# Nanobody substitutions against a WxL domain-containing protein

The target is a WxL domain-containing protein from Lactiplantibacillus plantarum.

Target sequence: MDNGDTDLAGASLDFGTNQITAATKDDNYDNTNKSAAVSVVDLRGTAAGWDLRVKQNDVFKNDKAVANKELTGAILTLNGVLDSNASTTGADATANTGVALDTLNSDKVLMTAAVGKGNGKNVADIAKSQLMVPKTTARATGSYSTTLTWSLNTAPANS

Starting nanobody, numbered sequentially: QVQLQESGGGLVQAGGSLKLSCTASGLTFSTYAMGWFRQIARKKREFVASIGSSGGYTNYLDSVKGRFIISRDDAKNTLYLQMNSLKPEDTAVYYCAAAKRGILLEGEFGYDYWGQGTQVTVSS

Folding the sequences together gives this model.
């Protein structure tokens, strides 16, 4: 999957290349980058907490085609799991599964650290993320890609 | 105008040591989180180490843990990277970077200012 200028090196996802489906059912593609992960590094030492948010910037678009340029209706679902081996012992952020990027430019929360948590490095393994493409979506040969924007909120809500 | 200037690079044999320095001007150094990155030719920059604005918390790339030590001297506006037990795979251009925020995504995002880089070459 091609990424924009702001992507994270370890977070790239790849759902296969140039797949053409004469679909009678929705396709679900597993991510093939088994090392896909996003890491939050909290160097503040305050344990003030945070959340990690992600949004999809645009629809998936073909790199070459004029017809069927957009992969209409495709939904990228991020499945985050805290990698305790790669994370600072005791940091204890919570990563979310089933984070569907079904609304463009809408922040979704992938990982959260409550107050008292999150100092140091917390790694969300997203290797088990999936791309669903509806059976009704017309497709061209070529590469479909989009970009994601990651952001940190440094004061998670305590209500 | 913010400037970050690296020094201390050079040629060293495998198993040897180097200490990199990064002198900062045009910012209140003590309030910035600092990091070291490296770039092997035709690859994206790779995170190496970071240190918080108070100097208390550090983070390292797994492959350099135990070999590299990041430190800072706020009185001198200088960031350091002590590199020990160097391996040929440590050969890269090393960059100093500064971030206003003390919480960052790992990788180069969130760093506001960058140095020009210093070459480290580790021969076998």
């Amino acid at each position: 999957m091609d990424n924009g200028d702001t992507d994270l090196a370890g977070a790239s996802l790849d759902f296969g290349t140039n797949q053409i489906t004469a679909a009678t059912k929705d396709d679900n593609y597993d991510n093939t980058n088994k090392s896909a992960a996003v890491s939050v590094v909290d160097l503040r030492g305050t344990a003030a907490g945070w959340d990690l948010r992600v949004k999809q910037n645009d629809v998936f678009k073909n790199d070459k085609a004029v017809a069927n340029k957009e992969l209409t209706g495709a939904i990228l679902t991020l499945n985050g799991v805290l990698d305790s081996n790669a994370s600072t012992t005791g940091a204890d952020a919570t990563a979310n599964t089933g984070v569907a990027l079904d609304t463009l430019n809408s922040d979704k929360v992938l990982m959260t650290a409550a107050v008292g948590k999150g100092n140091g490095k917390n790694v969300a393994d997203i290797a088990k993320s999936q791309l669903m493409v509806p059976k009704t979506t017309a497709r061209a040969t070529g590469s479909y890609s989009t970009t994601l924007t990651w952001s940190l909120n440094t004061a998670p809500a305590n209500s | 105008q913010v400037q970050l200037q690296e020094s201390g690079g050079g040629l060293v044999q495998a198993g040897g040591s180097l200490k990199l320095s990064c002198t900062a001007s045009g910012l209140t150094f003590s309030t910035y989180a600092m990091g070291w990155f490296r770039q092997i030719a035709r690859k994206k920059r790779e995170f190496v180490a970071s240190i918080g604005s108070s100097g208390g918390y550090t983070n390292y790339l797994d492959s350099v843990k135990g070999r590299f030590i990041i430190s800072r001297d706020d009185a001198k506006n200088t960031l350091y990277l002590q590199m020990n037990s160097l391996k040929p795979e440590d050969t890269a251009v090393y960059y100093c970077a500064a971030a206003k925020r003390g919480i960052l995504l790992e990788g180069e995002f969130g760093y506001d200012y960058w140095g020009q880089g210093t070459q480290v070459t580790v021969s076998s």

All structures here are computed rather than measured, as is every verdict on whether a change strengthens, weakens or maintains binding.

## Candidate 1

Q: The starting nanobody is the first template. What follows from changing its A to L at position 33 (CDR1), R to Y at position 101 and L to G at position 105 (both CDR3)?

A: A large predicted loss, with no reliable binding pose. In the template, A33 grazes target L43, R101 hydrogen-bonds to the backbone of target L152, and L105 packs against target L8, W150 and L152. Glycine would forfeit that hydrophobic packing, though blame cannot be assigned to one substitution.

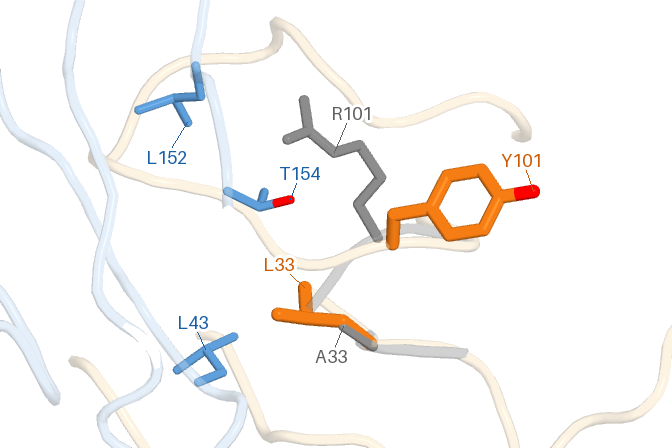
R to Y at position 101 and A to L at position 33 are overlaid on the template's pose near target L43, L152 and T154, with old side chains gray, new ones orange and target residues blue. Here and below, any dashes link polar atoms that lie close in one sampled model; the text counts only contacts that most of the models share.

## Candidate 2

Q: What does S to Q at position 50, in CDR2, do?

A: The modelled interface improves, and this becomes the template. Serine only brushes target V41 and L43, whereas the longer glutamine packs against L43. That reach apparently outweighs contacts lost elsewhere, including a salt bridge from framework K44 to target D7.

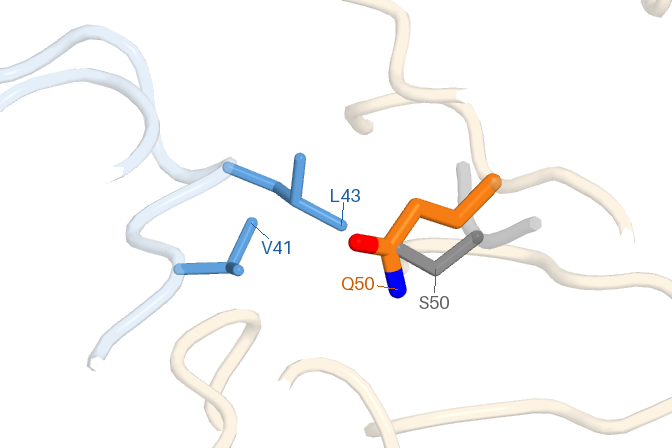
S to Q at position 50, with target V41 and L43.

## Candidate 3

Q: How does the nanobody fare with A to I at position 33, I to L at position 51 (CDR2) and I to M at position 103 (CDR3)?

A: It is expected to be a much weaker binder, and no convincing pose emerges. Template A33 rests against target L43, which I51 skims, while I103 packs against target V40, D42, W50, L152 and T154. All the replacements are hydrophobic, so shape may be the problem.

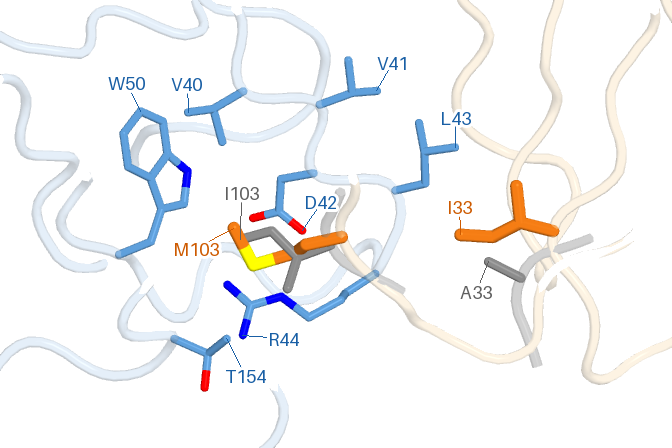
I to M at position 103 and A to I at position 33, with target V40, D42, L43 and W50.

## Candidate 4

Q: What is the effect of N to D at position 59, in CDR2?

A: It is predicted to be strongly deleterious. Asparagine lightly touches target V41 and K121, but aspartate holds no consistent contact, despite the nearby positive charge. CDR3 actually gains contacts, so the size of the loss is unexplained.

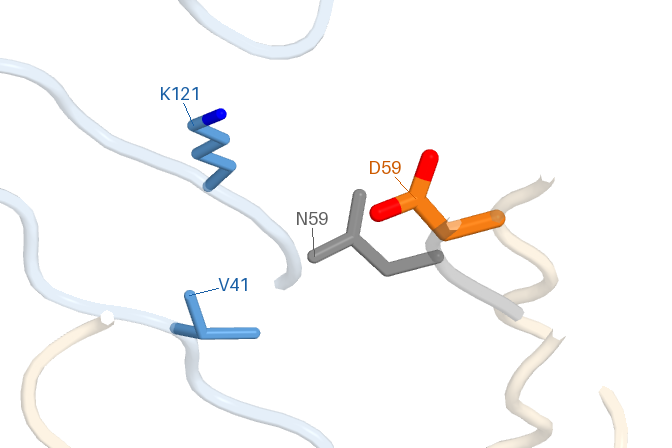
N to D at position 59, with target V41 and K121.

## Candidate 5

Q: What happens with G to N at position 102, in CDR3?

A: A predicted gain makes this the template. Asparagine keeps glycine's backbone hydrogen bond to target L43, adds another to target R44 and packs against R44. Having a side chain probably helps settle the nanobody against this target loop.

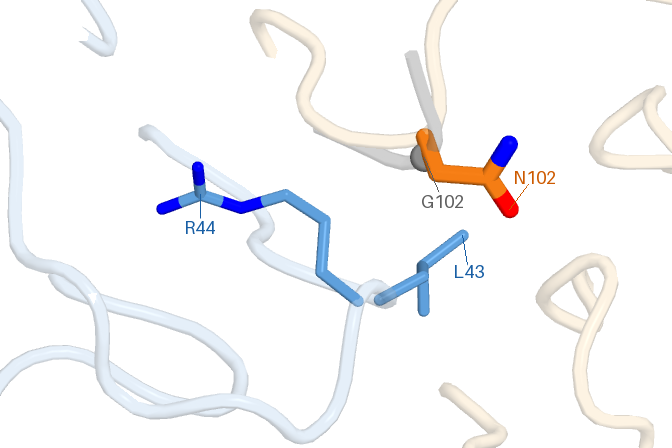
G to N at position 102, with target L43 and R44.

## Candidate 6

Q: How does G to T at position 52, in CDR2, affect the complex?

A: The modelled interface deteriorates sharply, leaving no dependable pose. Glycine makes only glancing contact with target L43. A branched side chain may crowd this spot or distort CDR2.

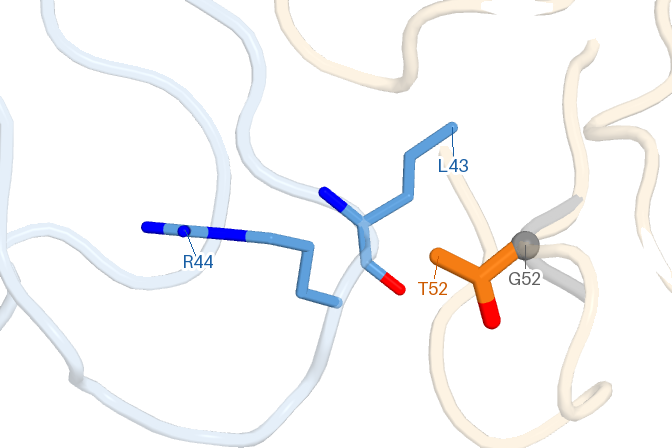
G to T at position 52, overlaid on the template's pose, with target L43 and R44.

## Candidate 7

Q: What comes of E to V at position 106, in CDR3?

A: The predicted loss is large, and the nanobody cannot be placed with confidence. Glutamate hydrogen-bonds to target S39, including backbone to backbone, and forms a salt bridge with target K121. Valine's short, nonpolar side chain can offer neither a hydrogen bond nor a charge, which likely matters.

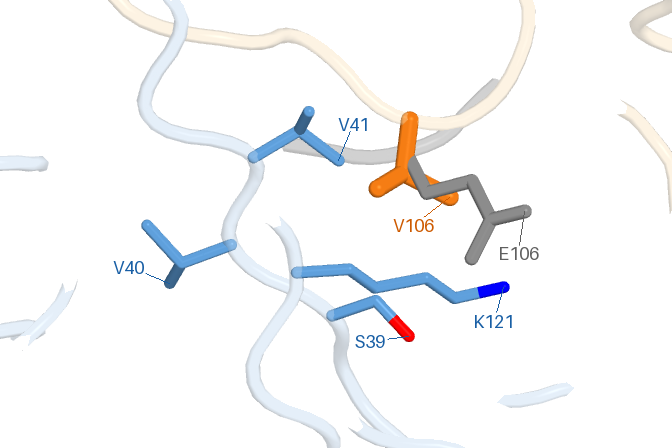
E to V at position 106, overlaid on the template's pose, with target S39, V41 and K121.

## Candidate 8

Q: What does I to T at position 103 do?

A: A far weaker binder is expected, with no trustworthy pose. Isoleucine packs against target V40, D42, W50 and T154. Threonine is similarly branched but smaller and polar, suggesting that this site needs hydrophobic bulk.

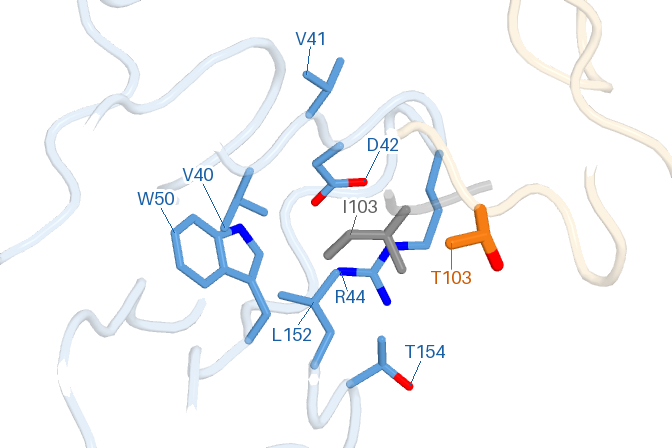
I to T at position 103, overlaid on the template's pose, with target V40, D42, W50 and T154.

## Candidate 9

Q: What results from R to E at position 101, I to L at position 103 and L to M at position 104, all in CDR3?

A: The set is predicted to be beneficial and passes into the template. E101 gives up arginine's hydrogen bond to target L152. L103 keeps contact with target D42 and W50, trading V40 and T154 for R44 and L152, while M104 retains the backbone bond to target V41. Nanobody Y57 gains a hydrogen bond to target N119. Repacking may explain the gain, but no substitution can claim it alone.

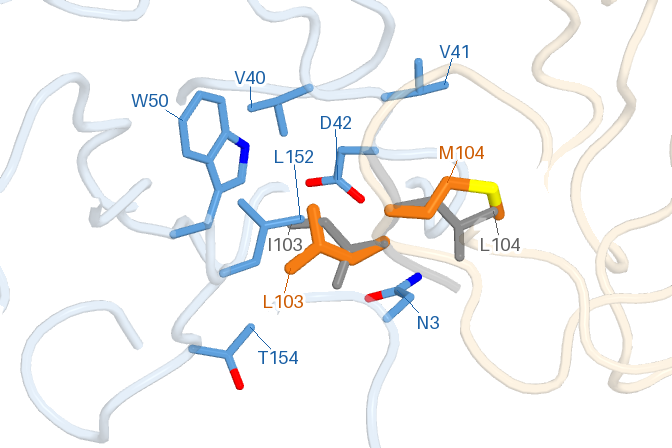
I to L at position 103 and L to M at position 104, with target V41, D42, W50 and L152.

## Candidate 10

Q: How do Q to S at position 50, N to K at position 102 and M to L at position 104 play out?

A: The modelled interface deteriorates severely, with no credible pose. Template Q50 and N102 both pack against target L43, and M104 bonds to the backbone of target V41. Serine and leucine were both accommodated earlier, so one suspect is lysine's positive charge beside target R44.

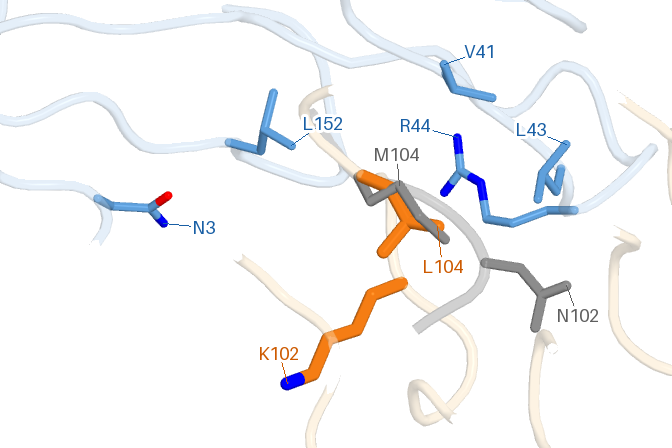
M to L at position 104 and N to K at position 102, with target V41, L43 and R44.

## Candidate 11

Q: What is the effect of F to Y at position 109, in CDR3?

A: It is predicted to be neutral, so the template stands. Phenylalanine grazes target L8, and tyrosine grazes target D7 and L8. The added hydroxyl seems to find little to do at this edge.

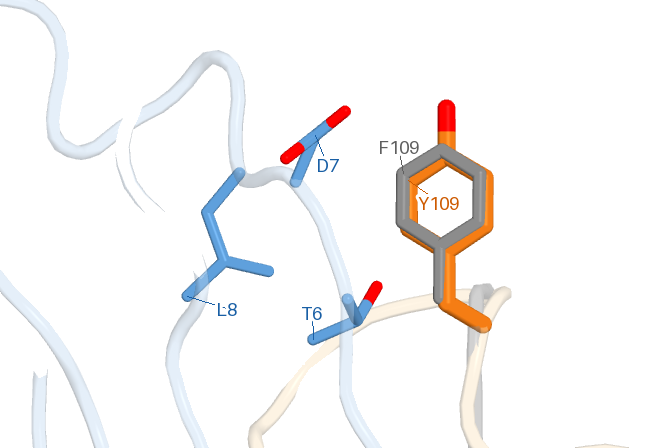
F to Y at position 109, with target T6, D7 and L8.

## Candidate 12

Q: What follows from Q to S at position 50, M to T at position 104 and L to F at position 105?

A: A predicted loss. F105 extends leucine's packing on target L152 to target L8, V38, L52, W150 and S151, and T104 keeps the backbone bond to target V41. However, nanobody S50 and N102 no longer pack against target L43. Broader contact at one site may not compensate for loosening another.

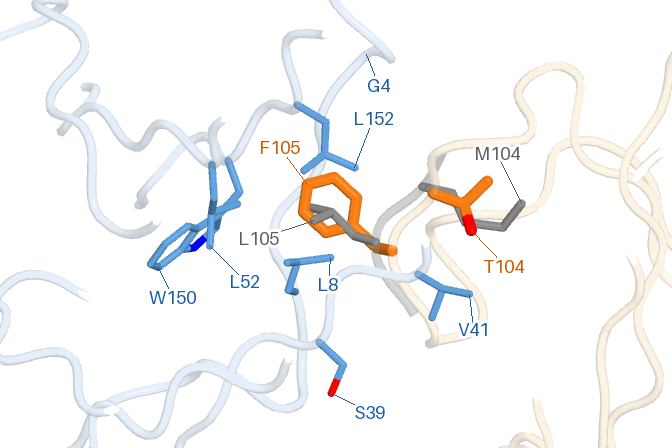
L to F at position 105 and M to T at position 104, with target L8, V41, W150 and L152.

## Candidate 13

Q: What happens with Y to I at position 57 (CDR2), N to D at position 59 and N to D at position 102?

A: The candidate is expected to be a weaker binder. I57 still packs against target L43 and G45 but loses tyrosine's contacts with target N119 and G120, including the hydrogen bond. D102 preserves asparagine's contacts, and this time D59 forms a salt bridge with target K121. Losing the aromatic ring's reach is a plausible cause, although D59 also fared poorly alone.

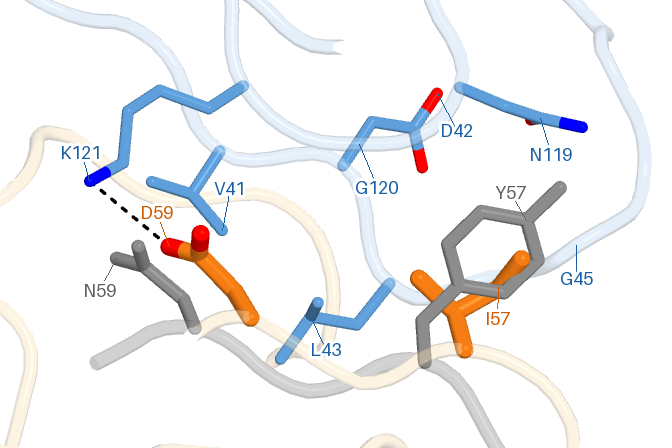
Y to I at position 57 and N to D at position 59, with target L43, N119, G120 and K121.

## Candidate 14

Q: How does the nanobody fare with M to I at position 104, L to V at position 105 and E to R at position 106?

A: The combination is predicted to be highly deleterious. Backbone bonds to target V41 and S39 survive, and V105 still meets target L152. R106, however, packs against target L8 and lacks glutamate's salt bridge to target K121. As with valine at position 106, the missing negative charge probably contributes.

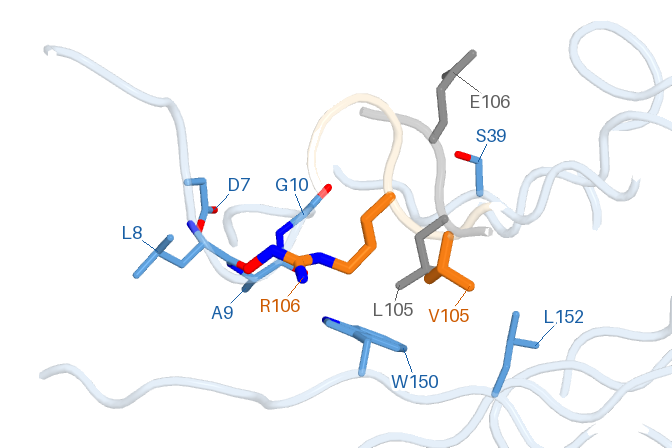
E to R at position 106 and L to V at position 105, with target L8, S39 and L152.

## Candidate 15

Q: What results from N to R at position 102, L to F at position 103 and L to T at position 105?

A: The predicted loss is steep, and no reliable pose is found. Arginine would put positive charge where N102 meets target R44, phenylalanine might overfill L103's site beside target W50, and threonine would bring polarity to L105's contact with target L152. Their effects cannot be separated.

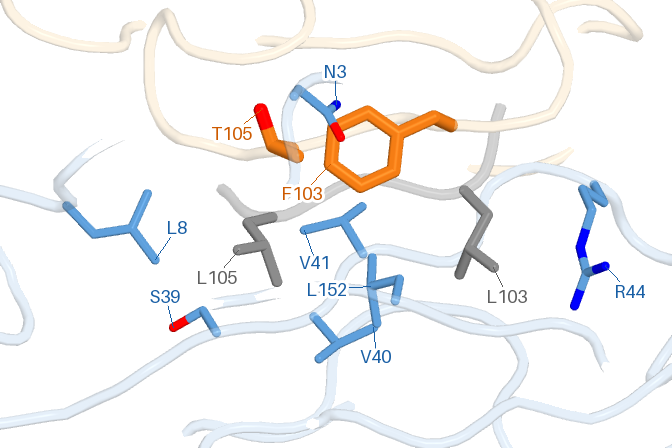
L to F at position 103 and L to T at position 105, overlaid on the template's pose, with target L8, V40, R44 and L152.

## What this target wants from a binder

Candidate 9 is the best overall, with a confidently modelled interface and far stronger predicted binding than the start. It carries Q50, E101, N102, L103 and M104.

Final sequence: QVQLQESGGGLVQAGGSLKLSCTASGLTFSTYAMGWFRQIARKKREFVAQIGSSGGYTNYLDSVKGRFIISRDDAKNTLYLQMNSLKPEDTAVYYCAAAKENLMLEGEFGYDYWGQGTQVTVSS

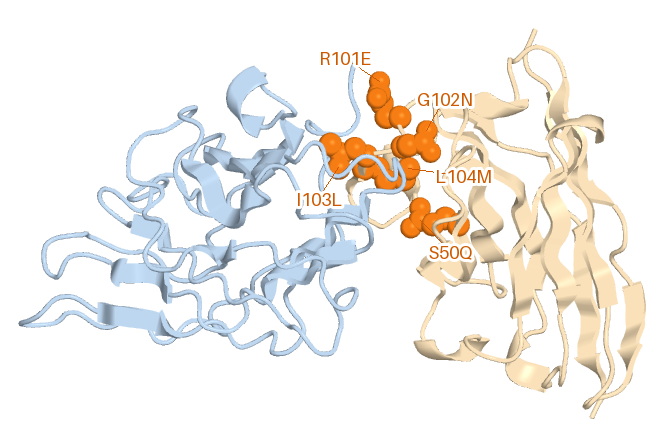
The whole final complex, with the target pale blue, the nanobody pale orange and side chains that differ from the start as orange spheres.

The predictions favor a CDR3 whose backbone pairs with target S39, V41 and L43 through nanobody positions 106, 104 and 102. They favor asparagine over glycine at 102, an aliphatic leucine or isoleucine at 103 against target W50, leucine at 105 against target L152, and glutamate at 106 facing target K121. Methionine is retained at 104, where the steady contact comes from the backbone. In CDR2, they favor glutamine at 50 to reach target L43 and tyrosine at 57 to span target L43 and N119.

As single substitutions, the predictions disfavor threonine at nanobody positions 52 and 103, aspartate at 59 and valine at 106. Larger residues at 33 and positive charge at 102 or 106 also look unfavorable, though they appear only in combinations.